# Design review: a minibinder for a Breznakia pachnodae DUF3846 protein

Target, the DUF3846 domain-containing protein from Breznakia pachnodae (possibly one domain of it): MGKIKVLVYEPSKMPEAREIENTLEVLQELVGGHIENVRLDCNVNLICNEEGKIKNLPPSIYLYNDVIAGTCIFAGDDRENEDYKSLDDSQIVSTILLIASHNGDYDNLLKCAKTIYYKEEVNE

Starting minibinder, 88 residues: QTVLELAKEALKKAPPFLKGILREVIKVAKEYPETVEEVAPEVKKHLRKVLKLIEKNKKGEVSISRVEAQIPKAFAIIVLAILKKEAQ

A model of the two together, with the target as the first chain:
Amino acid sequence: MGKIKVLVYEPSKMPEAREIENTLEVLQELVGGHIENVRLDCNVNLICNEEGKIKNLPPSIYLYNDVIAGTCIFAGDDRENEDYKSLDDSQIVSTILLIASHNGDYDNLLKCAKTIYYKEEVNE
Amino acid sequence: QTVLELAKEALKKAPPFLKGILREVIKVAKEYPETVEEVAPEVKKHLRKVLKLIEKNKKGEVSISRVEAQIPKAFAIIVLAILKKEAQ
């Protein structure tokens, strides 16, 4: 029941907002193995494959003088419950812009942010 | 000081690898001046924090990753405001 809204960022693709079950099984399936968590500023967590570089997964993002390999999931940080939660709109946009600052493709990532914001969801 | 003046000051003081995103802030702020004015107080607050963090980083008091993280927060305020106006 605990679906959360996250950004999924696959190598060579644009970030995509998805609603996923907040379970270890789903997170591991998306990243393709056991997960590693990197806490970012603004209460966002980056979730990736803990063995991504060892398995030669393609690089996805360069953050903080590090390279993250393979699929990334960006989720909200629920510090009070030590859990993940949905990203809000501000976190989604700022995460997309952070990706753009490292990958240098602002026009496509701003277009992606517009698409995510205008996606037809009747529930607000 | 205007949002553009603060963003240009941050651009001058930022290390080279952060100048790209700051150029984009300036570009977007020039394209949407009315929207920027509507959110100007909040954007200015975050840009002043960017400037303060750059100075602290030069003194070795904060990591460069702190500076990196703050700029997208300021930019997101502008982008969200643009998206909200286009949805109307």

The site was mostly helical, running from target D89 to Y118, with Y64 on a loop. Binder helix 4 lay along it, and helix 2 reached target S101 and Y106. All structures and binding effects here were computed, and none was measured. Each step made changes to the incumbent, the best design up to that point, and was compared with it.

## Along helix 4

Step 1 combined P72→L and A87→L. Binder P72 had rested on target S94 and L98, while A87 had touched target Y118 and hydrogen-bonded to it through the backbone. The modelled interaction got much stronger, and this design became the incumbent.

L72 met target L97 and L98, and L87 lay against Y117 and Y118. Elsewhere, binder F17 reached target H102, and binder S65 and E68 gained hydrogen bonds to target D41 and Y64, respectively. Both leucines plausibly covered more nonpolar surface, and removing proline may have steadied the helix, but their shares could not be separated.

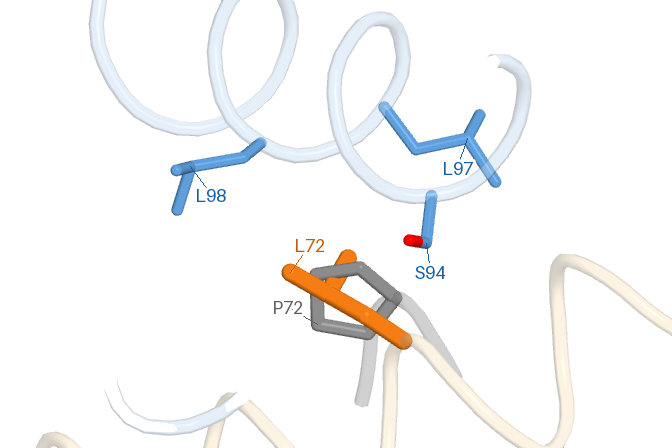
Binder P72→L beside target S94, L97 and L98, with the old side chain gray, the new one orange and target residues blue. The close-ups each come from a single predicted structure, whose polar contacts are dashed; the text counts only contacts that most of the models share.

Step 2 tried R66→K, where the arginine had only grazed target D41. Predicted binding was essentially unchanged, so the incumbent stayed. Lysine kept both the positive charge and the marginal contact.

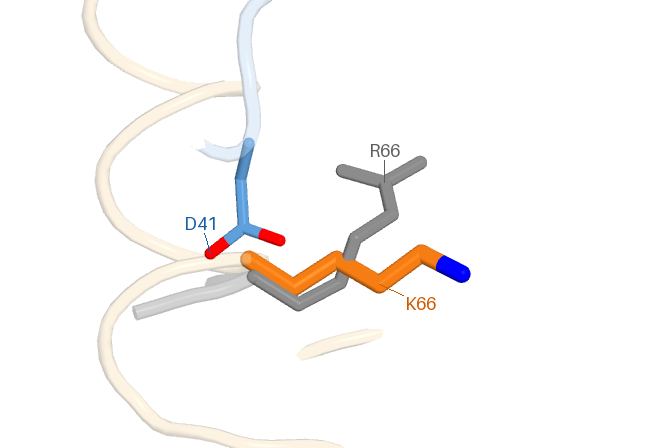
Binder R66→K near target D41.

Step 3 paired K27→R with L80→Y. K27 had no consistent partner, and L80 had packed against target D89 and Y117. The pair was predicted to impair binding and was dropped. R27 found no steady partner either. Y80 kept the leucine's neighbours, added target V93 and hydrogen-bonded to D89, so the contacts did not explain the loss.

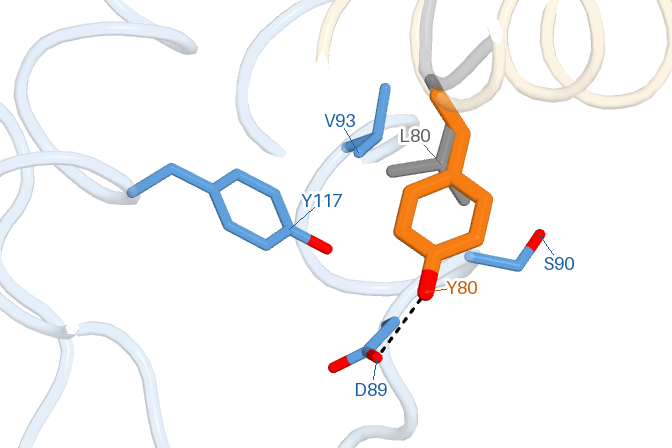
Binder L80→Y among target D89, S90, V93 and Y117.

Step 4 made Y32→N, in a loop without steady target contact, and L80→I, at the leucine touching target D89 and Y117. The modelled interaction got stronger, and both changes were carried forward. N32 stayed clear of the target, while I80 packed against D89 and V93. The branched isoleucine may have fitted better beside that valine, though an indirect effect of the loop change remained possible.

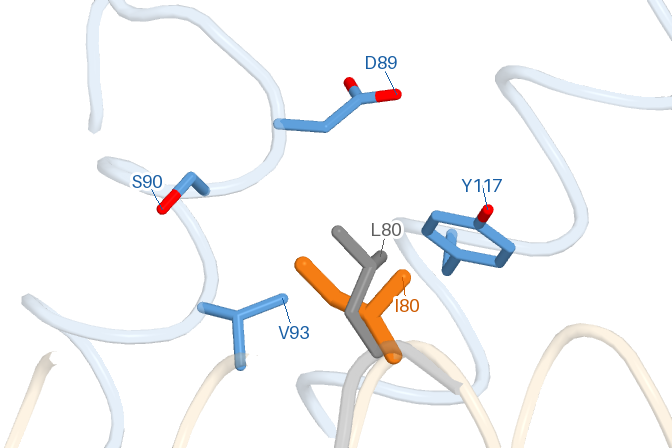
Binder L80→I among target D89, S90, V93 and Y117.

## The surface around target V93 and its flanks

Step 5 introduced A76→V and V79→I. A76 had sat against target V93 and S94, and V79 against V93, L97 and L110. Predicted binding fell sharply, and the incumbent stood. No reliable bound arrangement emerged. Enlarging two residues in the middle of the interface may have held the helices apart.

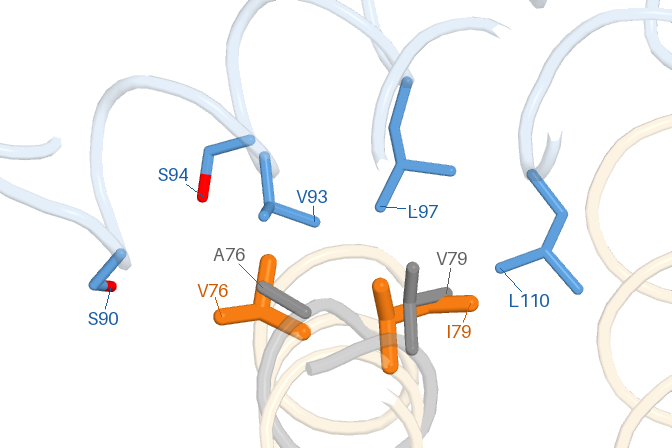
Binder A76→V and V79→I with target S90, V93, S94, L97 and L110.

Step 6 made E68→W and K84→W. E68 had hydrogen-bonded to target Y64 and H102 and touched L98, while K84 had lain against target Y117. The modelled interaction got much weaker, and neither change was kept. The binder's placement became too uncertain to assign contacts. Lost hydrogen bonds or the bulk of either ring could have been responsible.

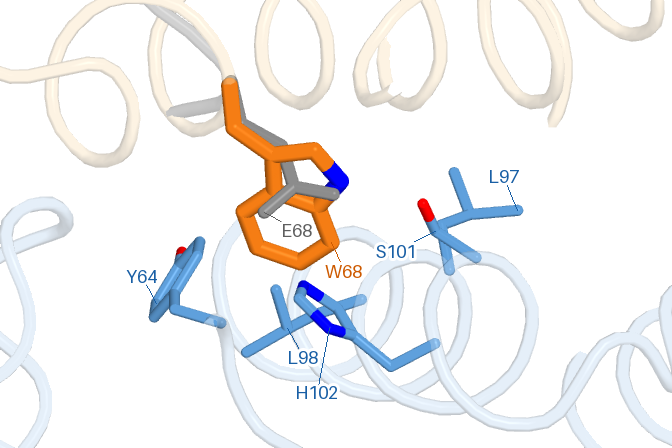
Binder E68→W, laid onto the earlier design's pose, with target Y64, L97, L98, S101 and H102.

Step 7 changed helix 2 with I21→L and E24→F, whose original side chains had touched target S101 and Y106, respectively. Binding was predicted to weaken, and the pair was set aside. L21 moved from S101 to Y106, and F24 packed against Y106 and L110. The added nonpolar contact perhaps failed to make up for leaving S101.

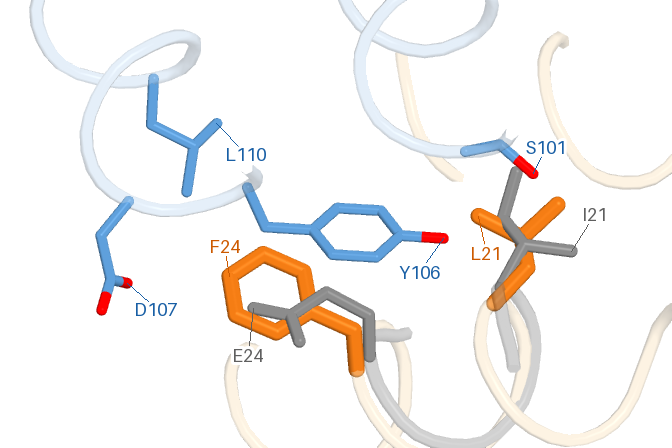
Binder E24→F and I21→L with target S101, Y106, D107 and L110.

Step 8 tested V79→L alone, at the valine nestled among target V93, L97 and L110. The modelled interaction got weaker, so valine stayed. Leucine touched the same residues, leaving no lost contact to blame. Together with step 5, this suggested a space sized for valine.

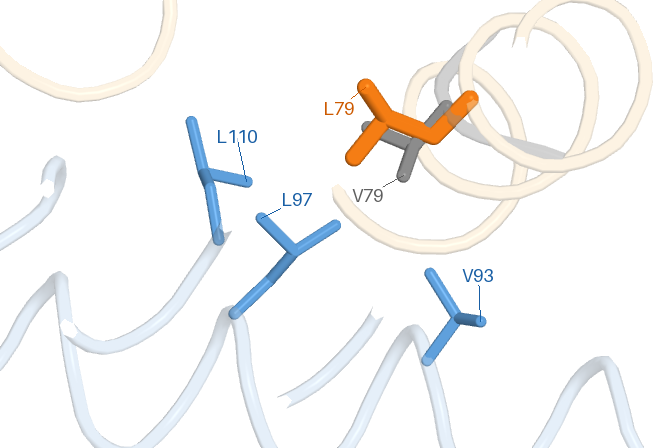
Binder V79→L among target V93, L97 and L110.

## The target's loops and the edges of the site

Step 9 brought in S65→Y and A69→R. S65 had hydrogen-bonded to target D41 and touched Y64, while A69 had just brushed D41 and C42. These changes were predicted to impair binding severely and were discarded.

Y65 kept the Y64 contact but lost the hydrogen bond. R69 pressed against D41 and C42 without forming a salt bridge. Binder K73 gained contact with target C42, but binder E68 lost its bond to target Y64. The larger side chains seemed to have disrupted the polar contacts along the loops.

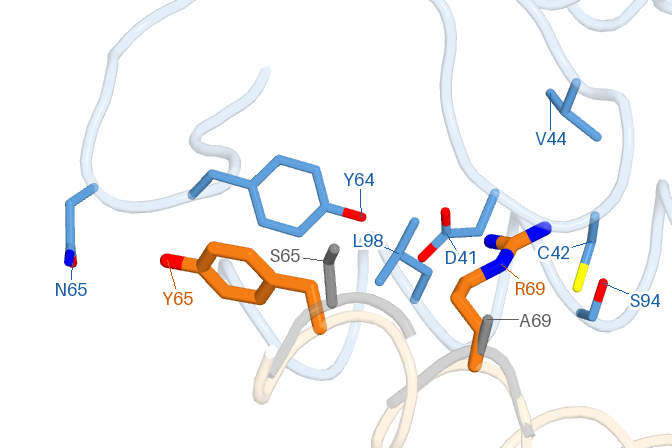
Binder A69→R and S65→Y with target D41, C42, V44, Y64, N65, S94 and L98.

Step 10 combined F17→Y with I80→L. F17 had packed against target Y64 and H102, and I80 against D89 and V93. The modelled interaction weakened, leaving the incumbent in place. Y17 hydrogen-bonded to H102 but left Y64, and L80 traded V93 for Y117. This agreed with step 4 in favoring isoleucine at 80, although neither step isolated it.

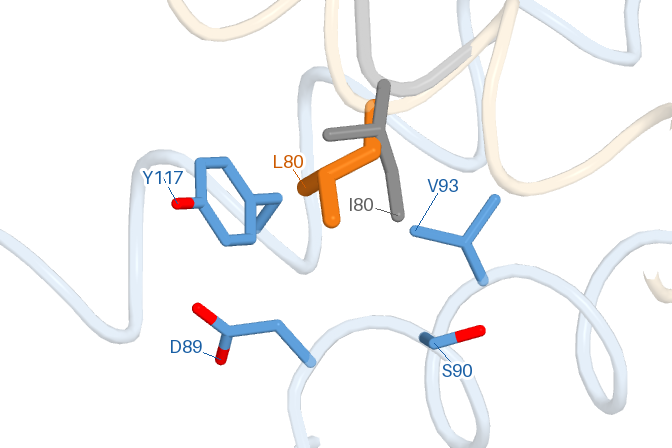
Binder I80→L among target D89, S90, V93 and Y117.

## Facing target Y117 and V93

Step 11 made the single change L83→F, where leucine had touched target A113, K114 and Y117. It was predicted to improve binding and gave a new incumbent. Phenylalanine kept the same neighbours. Its broad ring probably covered more of the surface formed by the alanine, the lysine's hydrocarbon stem and the tyrosine.

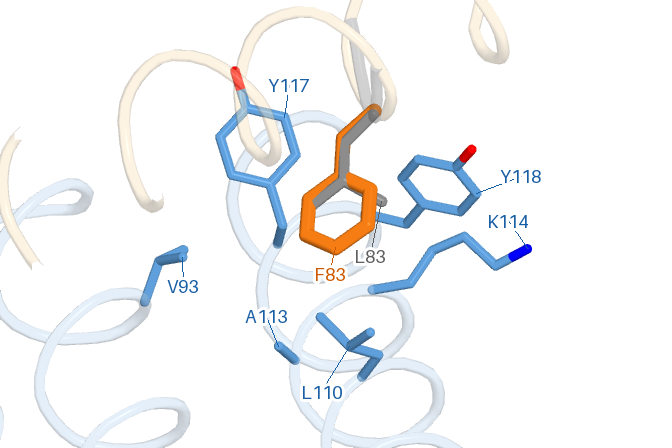
Binder L83→F with target V93, L110, A113, K114, Y117 and Y118.

Step 12 tried A76→L at the alanine facing target V93 and S94. The modelled interaction got far weaker, and alanine was retained. The variant had no dependable docked position. As a lone change, it pointed to a tight approach between the helices, with little room beyond a methyl group.

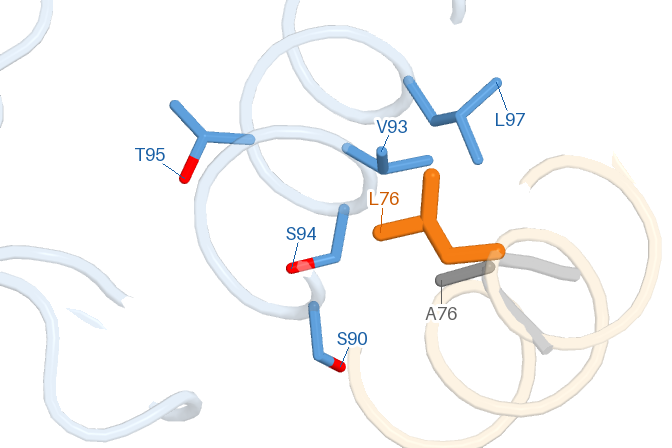
Binder A76→L, laid onto the earlier design's pose, with target S90, V93, S94, T95 and L97.

Step 13 joined F17→S to A76→L, replacing the ring against target Y64 and H102 and the methyl against V93 and S94. Predicted binding again dropped steeply, and the incumbent held. The complex could not be placed with confidence. Since A76→L had done as much alone, little could be learned about serine at 17.

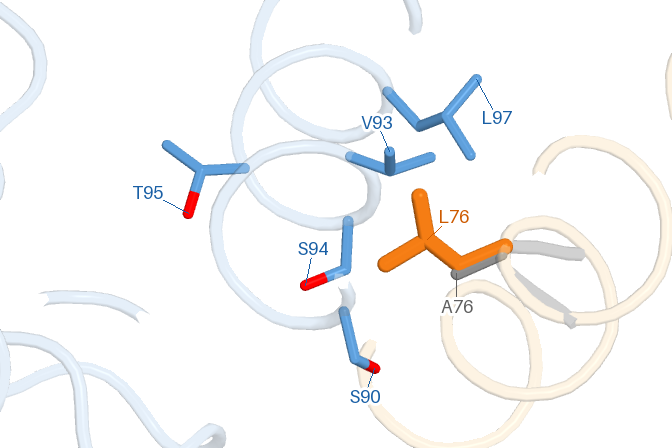
Binder A76→L, laid onto the earlier design's pose, beside target S90, V93, S94, T95 and L97.

## Around target Y64 and H102, and back toward K114

Step 14 tested F17→H by itself, at the ring touching target Y64 and H102. The modelled interaction stayed about as strong, and F17 was kept. Histidine made no lasting target contact, which suggested that the phenylalanine's packing had contributed little.

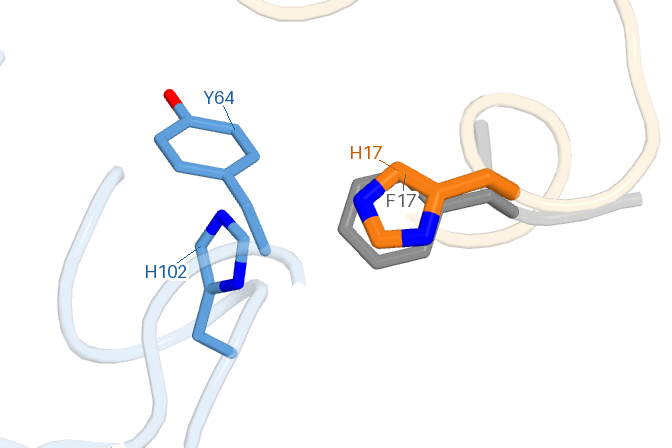
Binder F17→H near target Y64 and H102.

Step 15 paired S65→N with F83→A. S65 had bonded to target D41 and touched Y64, and F83 had covered A113, K114 and Y117. The pair was predicted to impair binding and was not adopted. N65 retained only the Y64 contact, A83 no longer reached A113, and binder I21 came away from target S101. Either the missing hydrogen bond or the missing ring could have accounted for the decline.

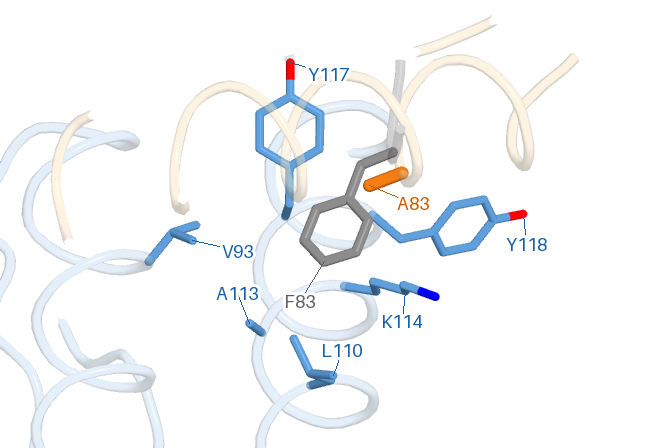
Binder F83→A with target V93, L110, A113, K114, Y117 and Y118.

Step 16 made E68→D and I80→E. In this incumbent, E68 had hydrogen-bonded to target Y64, S101 and H102, and I80 had packed against S90, V93 and Y117. The modelled interaction became much weaker, and both changes were dropped.

The shorter D68 held on to Y64 alone. E80 bonded to S90 and touched Y117, but left V93. Reduced reach at 68 and a negative charge near target D89 were both plausible costs.

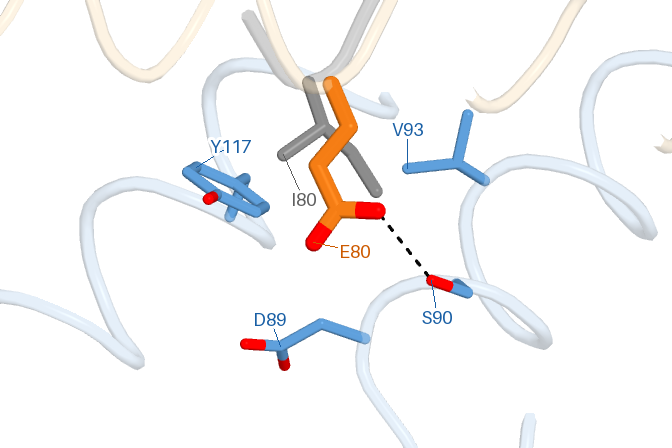
Binder I80→E among target D89, S90, V93 and Y117.

Step 17 combined E68→N and E86→Y. E68 had bonded to target Y64, S101 and H102, while E86 had formed a salt bridge with target K114 and a hydrogen bond to Y118. Predicted binding declined, so both glutamates stayed. N68 lost the H102 bond, and Y86 merely packed against K114 and Y118. Binder I21 gained contact with target Y106, but packing apparently did not replace the polar links.

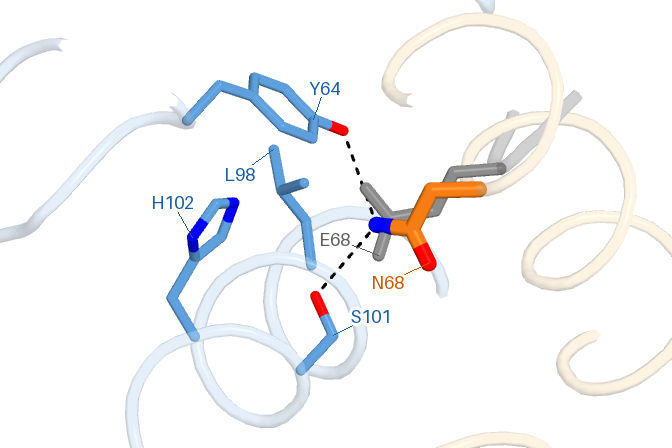
Binder E68→N with target Y64, L98, S101 and H102.

Step 18 tried E24→I and E68→L. E24 had touched target Y106 close to the like-charged D107, and E68 had bonded to Y64, S101 and H102. The modelled interaction got weaker, and the incumbent remained.

I24 kept the Y106 contact, L68 packed against target Y64 and L98, and binder I21 shifted from target S101 to Y106. Any relief of charge repulsion was probably outweighed by the hydrogen bonds lost at 68.

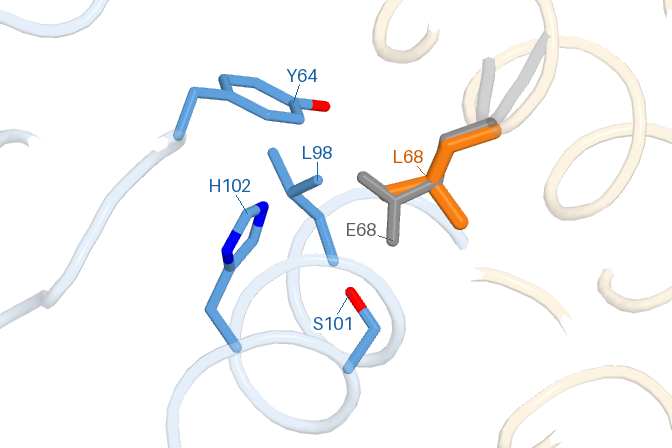
Binder E68→L with target Y64, L98, S101 and H102.

Step 19 made G20→W and F83→Q. G20 had scarcely reached target Y106, and F83 had lain over A113, K114 and Y117. The changes were predicted to impair binding greatly and were not kept.

W20 packed against Y106. Q83 touched K114 and Y117 and bonded to the K114 backbone, but left A113. Binder I80 gained target D89, while binder V79 lost target L110 and binder E86 lost its salt bridge. A polar group on the nonpolar patch, or wedging by the tryptophan, may have shifted helix 4.

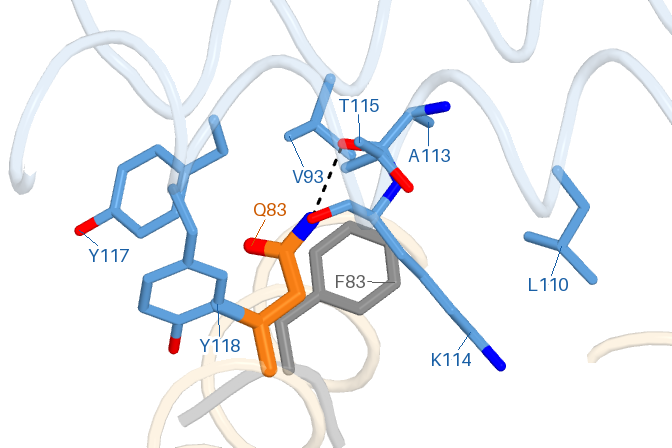
Binder F83→Q with target V93, L110, A113, K114, T115, Y117 and Y118.

## What the target wants from a binder

The best design came from step 11 and carried Y32→N, P72→L, L80→I, L83→F and A87→L. Its modelled interaction was much stronger than the starting design's, with a confidently predicted interface.

Final sequence: QTVLELAKEALKKAPPFLKGILREVIKVAKENPETVEEVAPEVKKHLRKVLKLIEKNKKGEVSISRVEAQILKAFAIIVIAIFKKELQ

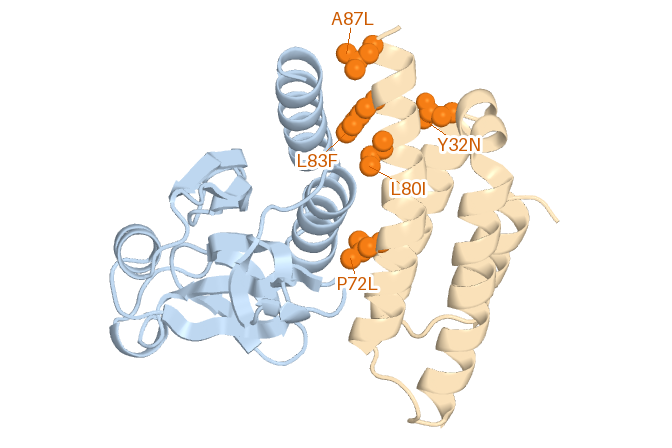
The whole final complex, with the target pale blue, the binder pale orange and side chains that differ from the start as orange spheres.

The predictions favored a nonpolar face on helix 4, sized position by position. Single changes gave the clearest evidence, supporting a small alanine at 76 against target V93 and S94, valine at 79 against V93 and L110, and an aromatic ring at 83 over A113, K114 and Y117. Paired changes supported leucine at 72 beside target L97 and L98, isoleucine at 80 beside V93, and leucine at 87 near Y118.

At the ends of that face, the predictions favored keeping polar partners: binder S65 for target D41, binder E68 for target Y64, S101 and H102, and binder E86 for target K114 and Y118. These were only ever changed in pairs, so their individual worth remained uncertain. Binder positions 17 and 66 tolerated histidine and lysine, respectively. The predictions argued against added bulk at 76 or 79 and, less directly, against crowding the target's loops, placing an acid at 80 or a polar group at 83, and trading hydrogen bonds for nonpolar packing.